# Designing a minibinder against bacterial porphobilinogen deaminase

This site on bacterial porphobilinogen deaminase poses a problem of mixed chemistry. Its strands offer small and nonpolar side chains along with exposed backbone, while a neighbouring helix and loops bring charged groups close by. A binder has to cover the nonpolar surface while leaving the polar groups with partners or access to water. All structures and binding effects described here were computed, and none has been tested by experiment.

Target sequence: MLSPLNHKLTEMAVRAERAFLRRLEGGCQVPIAAHASFHEGGLTLAGMVAELDGRNVVRGEVLGSGEEAEELGVRLAEELLARGADNILRNIYGK

Starting binder sequence: NPFSEREIIELALLYFERLISEALKDANRGDEEGVRFYFRHATVNFRFLTRLLRESDDPEDRELAERVEKAYRDIVIYIIKKLKKRKNQ

The 89-residue binder met the target with its first two helices. Each trial mutated the working design, the best found up to that point, and was compared with it.

## Trial 1: Y15K

Binder Y15, in helix 1, lay against target L21, I32, A33 and A34. With lysine there, predicted affinity fell sharply. The complex could no longer be modelled with confidence, probably because this nonpolar patch offers little compensation for burying a charge.

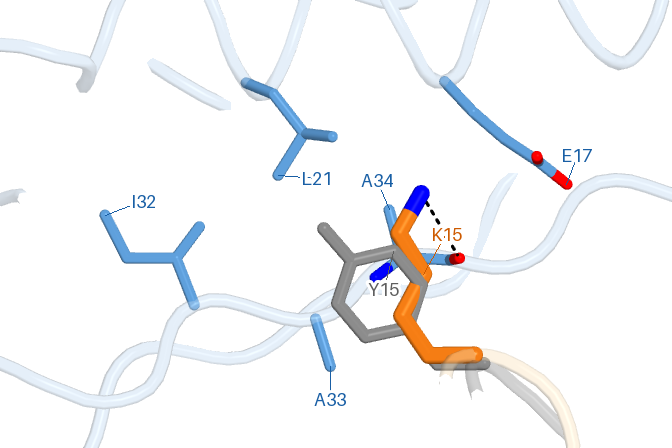
Y15K is shown near target L21, I32, A33 and A34, with the old side chain gray, the new one orange and target residues blue. These views use one predicted model apiece and draw its polar contacts as dashes; some don't hold up in repeat predictions, and the text doesn't count them.

## Trial 2: Y15F + V44A

Binder Y15 covered that same patch, and V44 in helix 2 rested on target C28. The modelled interface improved, and this variant became the working design. F15 kept the tyrosine's partners, A44 only grazed C28, and binder N45 gained a hydrogen bond to the backbone of target I32. Removing a hydroxyl from nonpolar surroundings may have helped, as may making room for helix 2, but the two effects were not separated.

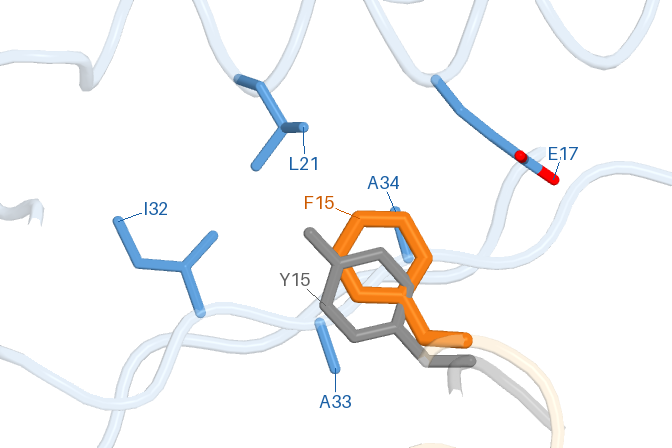
Y15F is shown beside target L21, I32, A33 and A34.

## Trial 3: E7Y + L11F

In helix 1, binder E7 formed a salt bridge with target R59, while L11 lay across target A33, A34, H35, G47 and M48. Predicted affinity held about level, so the pair was set aside. Y7 leaned on R59, and F11 added target A46 to the leucine's contacts. Extra packing may have offset the lost salt bridge.

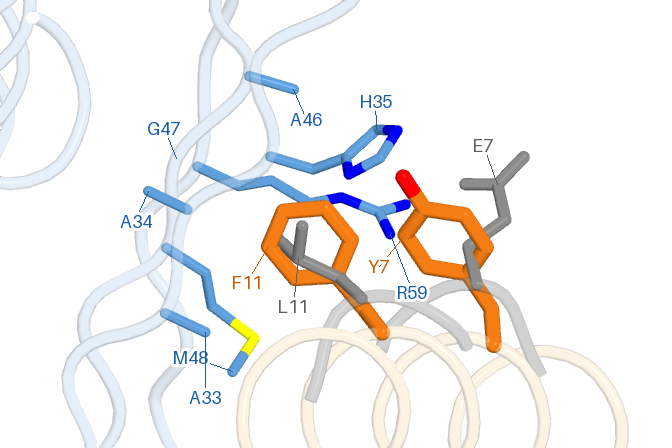
L11F + E7Y is shown with target A33, H35, A46, M48 and R59.

## Trial 4: R18N + F48R

Binder R18 in helix 1 lay along target V14 and formed a salt bridge with target E17. Binder F48 in helix 2 covered target P31, M48 and A50. The modelled interface deteriorated severely. No reliable binding arrangement emerged, and either mutation could have been responsible: one removed a charge pair, and the other brought a charge onto nonpolar surface.

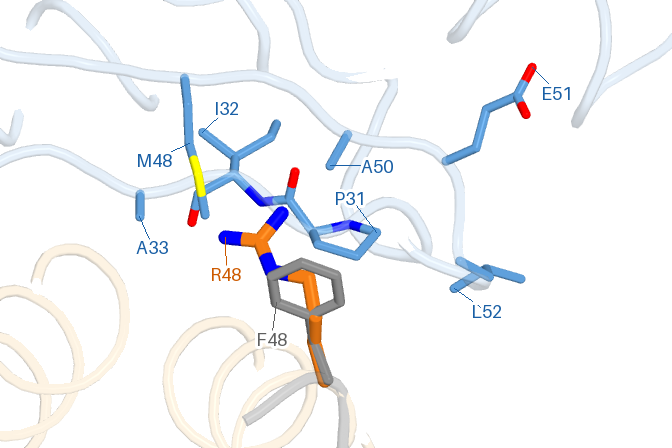
F48R, laid onto the earlier design's pose, is shown near target P31, M48, A50 and L52.

## Trial 5: T43D

Binder T43, in helix 2, had no lasting contact with the target. Aspartate there raised predicted affinity and was carried forward. D43 had no steady partner either, although binder A44 now met target V30 and P31, L11 reached target R59, and F15 lost target I32. The effect was presumably indirect, since the contacts do not explain it.

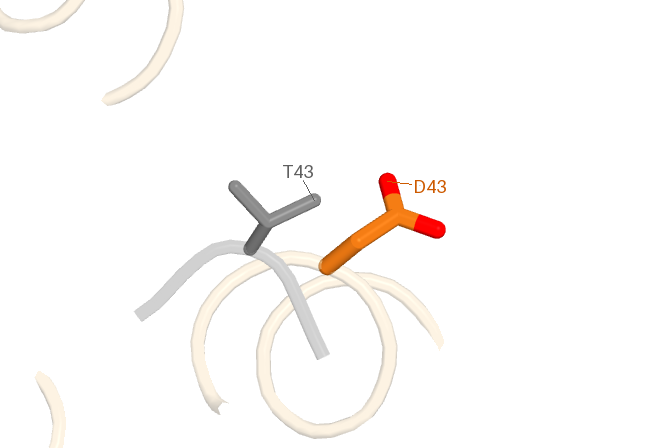
T43D is shown with no target residue close enough to be drawn.

## Trial 6: R18Q

Besides touching target V14 and pairing with E17, binder R18 hydrogen-bonded to the backbone of target A36. Its replacement brought a steep fall in predicted affinity. Q18 hydrogen-bonded to target E17 and H35, but the salt bridge was gone, and binder I8 came away from target M48 and V57. Arginine's charge and reach probably hold helix 1 in place in a way that a shorter, neutral amide cannot. That would also fit the asparagine in trial 4.

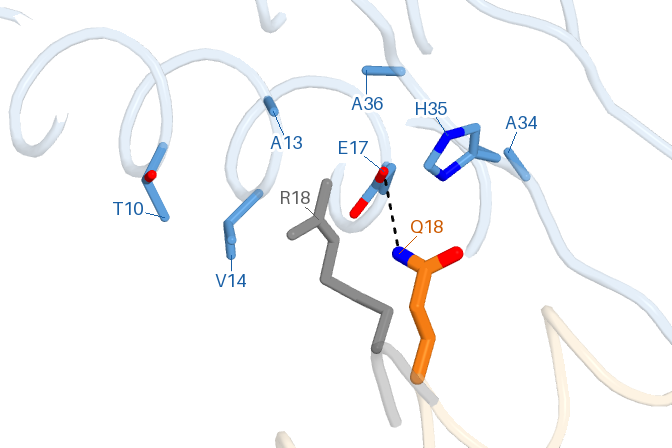
R18Q is shown among target V14, E17, H35 and A36.

## Trial 7: S4E + F15A

Binder S4, in helix 1, had no regular target partner, and F15 touched target L21, A33 and A34. The modelled interface improved, and both mutations entered the working design. E4 formed a salt bridge with target R59, as did binder E7, while A15 retained A33 and A34. Binder I8 gained contact with R59 as F3 and L11 lost it, and N45 reached target A33. The added acid or a closer fit around alanine could account for the gain, though neither was tested alone. An aromatic ring at position 15 was evidently dispensable here.

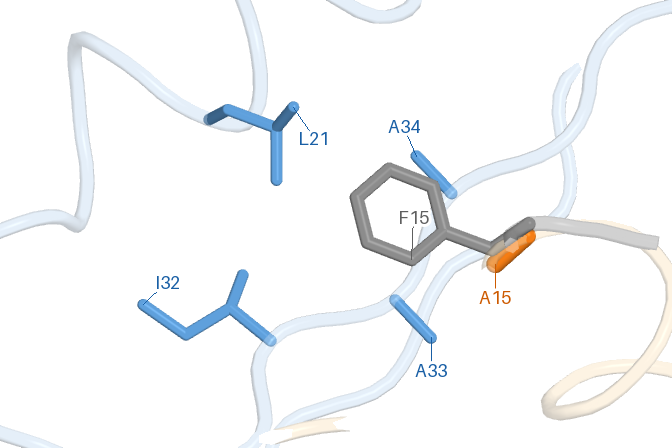
F15A is shown beside target L21, I32, A33 and A34.

## Trial 8: A12F

Binder A12, in helix 1, only brushed target M48. Phenylalanine left predicted affinity essentially unchanged and was not kept. The ring spread over target P31, I32, A33 and M48, but binder E4 lost its salt bridge to R59, and the I8 contact with R59 and N45 contact with A33 also disappeared. Filling this space apparently traded one set of interactions for another.

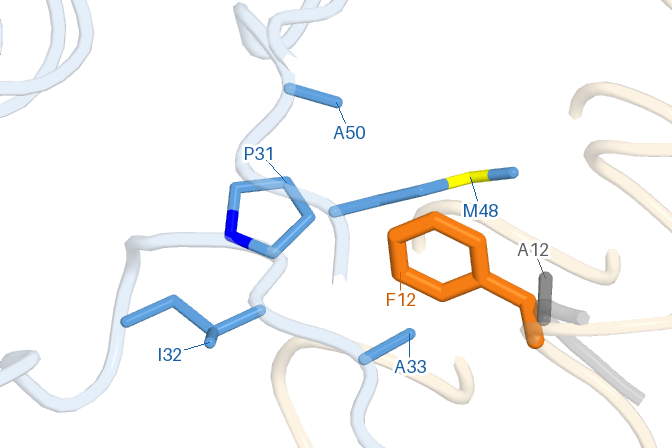
A12F is shown against target P31, I32, A33 and M48.

## Trial 9: R47K + R51Y

In helix 2, binder R47 hydrogen-bonded to target Q29 and touched L52, while binder R51 rested on target D53. The modelled interface neither improved nor deteriorated appreciably, and the working design stood. K47 preserved the hydrogen bond without the L52 contact, and Y51 still met D53. These loop contacts seemed not to require arginine.

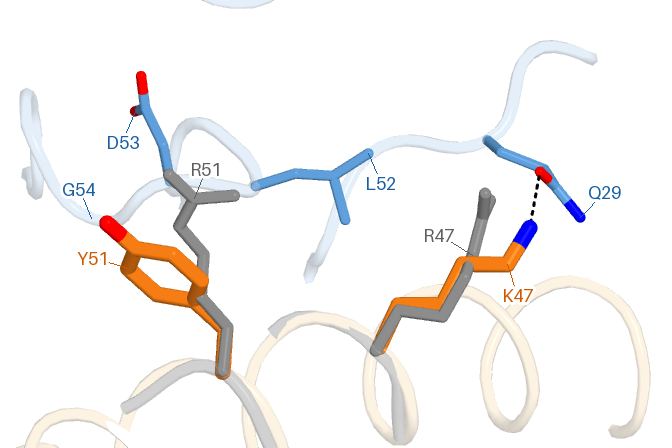
R47K + R51Y is shown near target Q29, L52 and D53.

## Trial 10: L11M + R47S

Binder L11 now sat on target A46, G47 and M48, and R47 spanned target Q29 and L52. Predicted affinity stayed much the same, so neither mutation was adopted. Flexible M11 extended to target A33, A34 and H35, whereas S47 had no stable contact. A gain and a loss may have cancelled, or both may have mattered little.

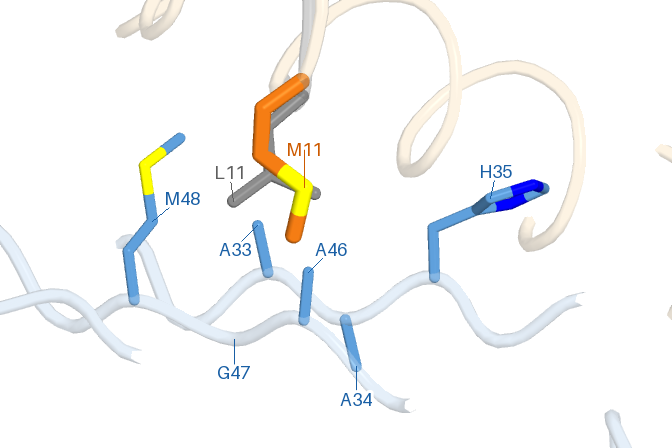
L11M is shown over target A33, A34, H35, A46, G47 and M48.

## Trial 11: A44V + R51Y

Binder A44 touched target Q29, and R51 touched target D53. There was no clear change in predicted affinity, and the pair was dropped. V44 added target V30 and P31, and Y51 kept D53, but binder N45 lost target A33 and F48 lost target G54. Valine could evidently fit here again, which cautions against crediting the gain in trial 2 to alanine alone.

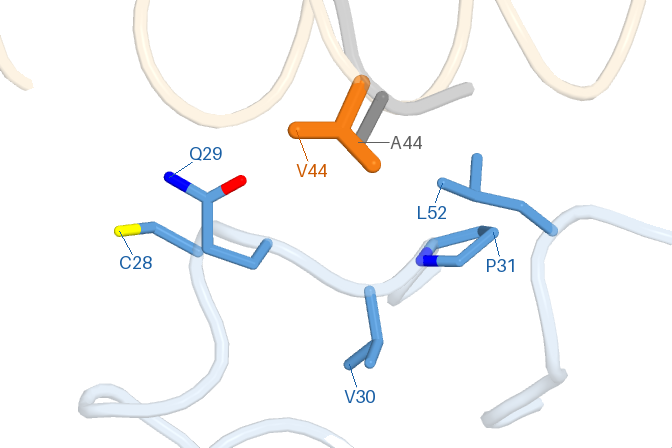
A44V is shown beside target Q29, V30 and P31.

## Trial 12: R51Q

Binder R51 lay against target D53 without forming a salt bridge. Glutamine gave a comparable modelled interface and was not retained. Q51 kept the contact and added a hydrogen bond to the D53 backbone, which may simply have replaced a bond to water.

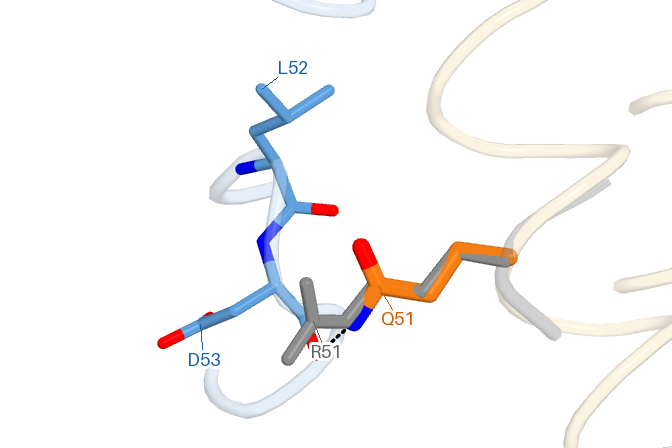
R51Q is shown next to target L52 and D53.

## Trial 13: D43E + N45D

Binder D43 grazed target Q29, while N45 in helix 2 touched target A33 and hydrogen-bonded to the I32 backbone. Predicted affinity scarcely moved, leaving the working design in place. E43 found no steady partner, and D45 kept the backbone bond but lost A33. Both asparagine and aspartate can accept a hydrogen bond from a backbone NH, which may explain the tolerance.

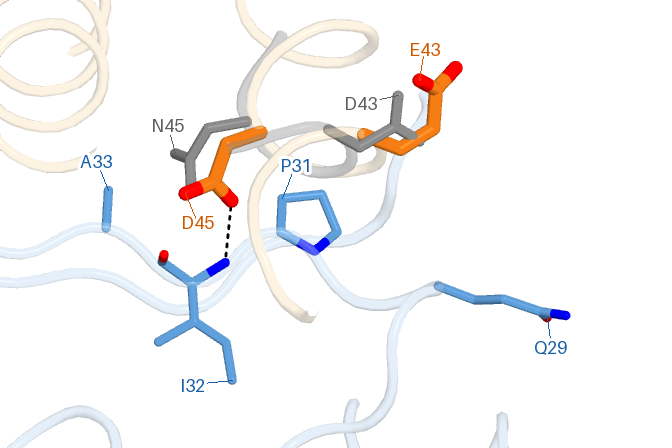
N45D + D43E is shown near target Q29, P31, I32 and A33.

## Trial 14: E4R + F48Y

Binder E4 paired with target R59, and F48 covered target P31, M48, A50, L52 and G54. The modelled interface was about as good as before, and the mutations were not taken up. Y48 preserved all of that packing except G54, while R4 put a like charge near R59. Unless the tyrosine or a new contact between binder H41 and target E25 compensated, the E4 salt bridge contributed little.

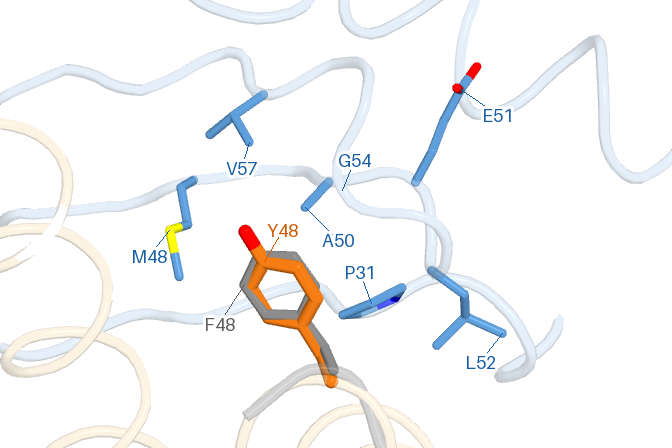
F48Y is shown against target P31, M48, A50, L52 and G54.

## Trial 15: R47K

Binder R47 reached target Q29 and L52. Tested alone, lysine made no real difference to predicted affinity, and arginine stayed. As in trial 9, K47 kept the Q29 hydrogen bond and gave up L52, suggesting that this bit of packing was minor.

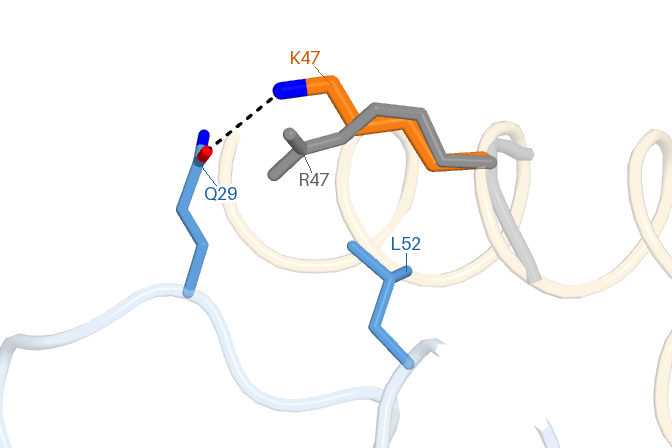
R47K is shown with target Q29 and L52.

## Trial 16: R51M

The target partner of binder R51 was again D53. With methionine, predicted affinity remained level and the working design was unaltered. M51 still lay on D53, although binder F48 lost target G54. Together with tyrosine and glutamine, this suggested that position 51 did not need a positive charge despite the nearby acid.

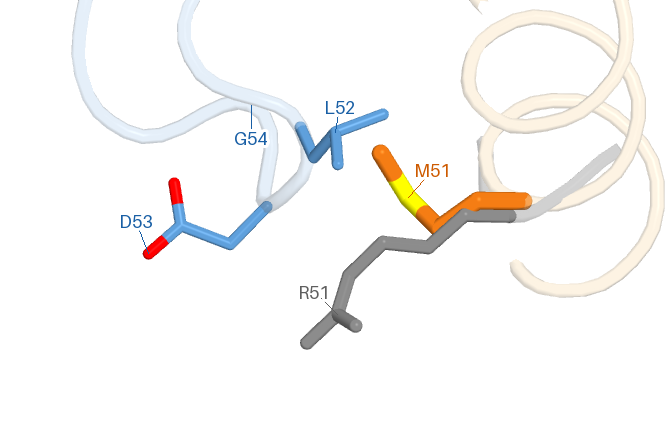
R51M is shown near target L52, D53 and G54.

## Trial 17: L11M + R47E

Binder L11 contacted target A46, G47 and M48, and R47 contacted target Q29 and L52. The pair left the modelled interface on a par with the working design and was discarded. M11 again extended across target A33, A34 and H35, while E47 lost the hydrogen bond and only skimmed L52. With methionine present, charge reversal fared much like serine, so position 47 appeared permissive.

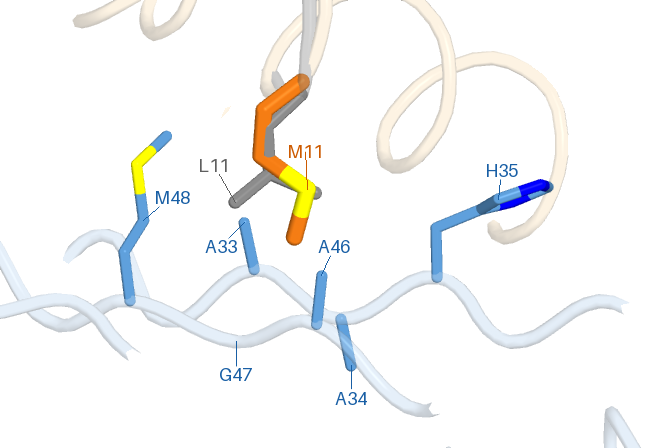
L11M is shown with target A33, A34, H35, A46, G47 and M48.

## Trial 18: E7D + A44V

Binder E7 formed a salt bridge with target R59, and A44 met target Q29. Predicted affinity was again little changed, and neither mutation was kept. The shorter D7 still reached R59. V44 added target V30 and P31, but binder N45, R47 and F48 lost target A33, L52 and G54 respectively. The extra bulk may have nudged helix 2 without improving its overall fit.

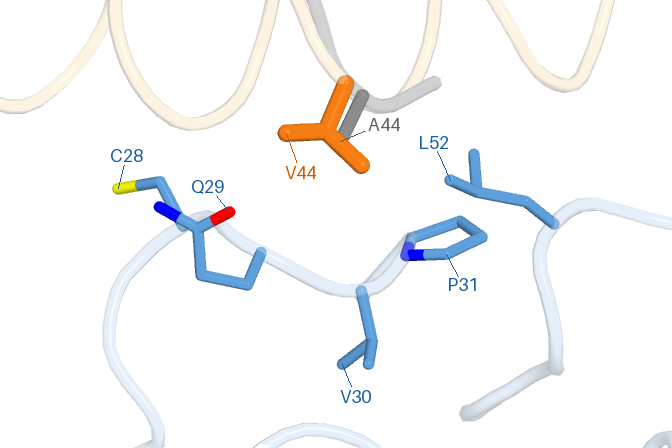
A44V is shown near target Q29, V30, P31 and L52.

## Trial 19: E4R + A15K

Binder E4 paired with target R59, and A15 sat against target A33 and A34. The modelled interface deteriorated markedly, and the working design was retained. R4 faced the like charge of R59, while K15 touched target L21 and A33 and hydrogen-bonded to the I32 backbone. Lysine was the likelier cause, since E4R had been tolerated in trial 14 and K15 had been damaging in trial 1. A backbone hydrogen bond probably could not repay the cost of burying its charge.

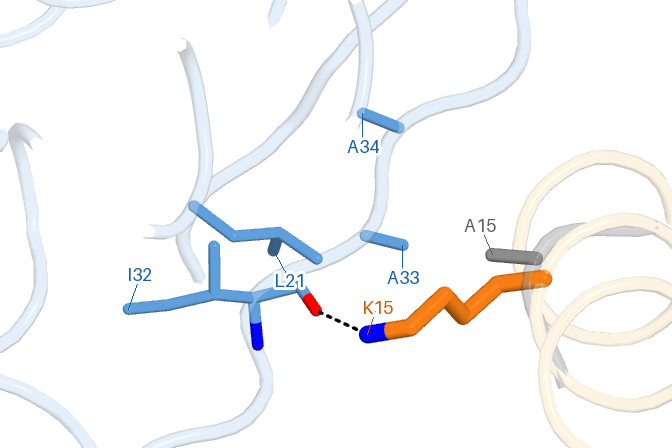
A15K is shown beside target L21, I32, A33 and A34.

## The final design and what the target favors

The best design came from trial 7 and differed from the start by S4E + Y15A + T43D + V44A. Its interface was modelled with confidence, and its predicted affinity was far above that of the starting binder.

Final binder sequence: NPFEEREIIELALLAFERLISEALKDANRGDEEGVRFYFRHADANFRFLTRLLRESDDPEDRELAERVEKAYRDIVIYIIKKLKKRKNQ

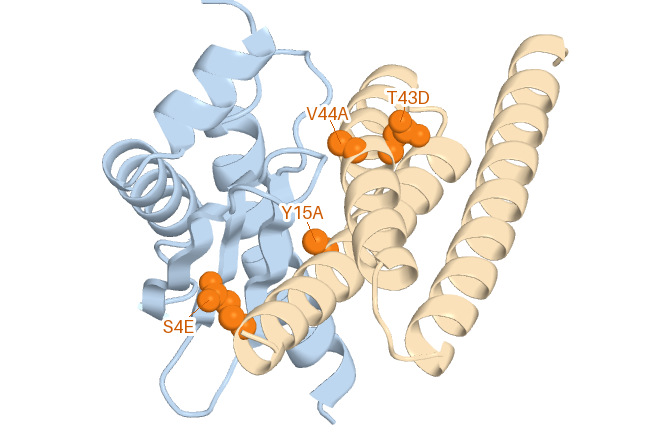
The final complex is shown with the target pale blue, the binder pale orange and side chains that differ from the start as orange spheres.

The predictions most clearly favor arginine at binder position 18, paired with target E17, and an uncharged residue at position 15, over target A33 and A34. Alanine sufficed at 15, though aromatic rings also fitted. They argue against lysine at 15 and neutral amides at 18.

Binder I8, L11 and F48 supplied the nonpolar cover around target M48. Leucine, methionine and phenylalanine all fitted at 11, and phenylalanine or tyrosine at 48, where arginine remains suspect but was never tested alone. Position 45 held the target I32 backbone with either asparagine or aspartate. Binder F37, Y38, R40 and H41 engaged the target from R18 to E25, but were never varied.

At the margins, the predictions favor an acid at binder position 43 for reasons that remain unclear. Acids at 4 and 7 complemented target R59 without appearing essential, position 44 accepted alanine or valine, and 47 and 51 tolerated varied chemistry. Added bulk at 11, 12 or 44 brought more contact without a clear rise in predicted affinity, so the models favor protecting the charge pair at 18 and keeping charge off the nonpolar patch at 15 over simply enlarging the interface.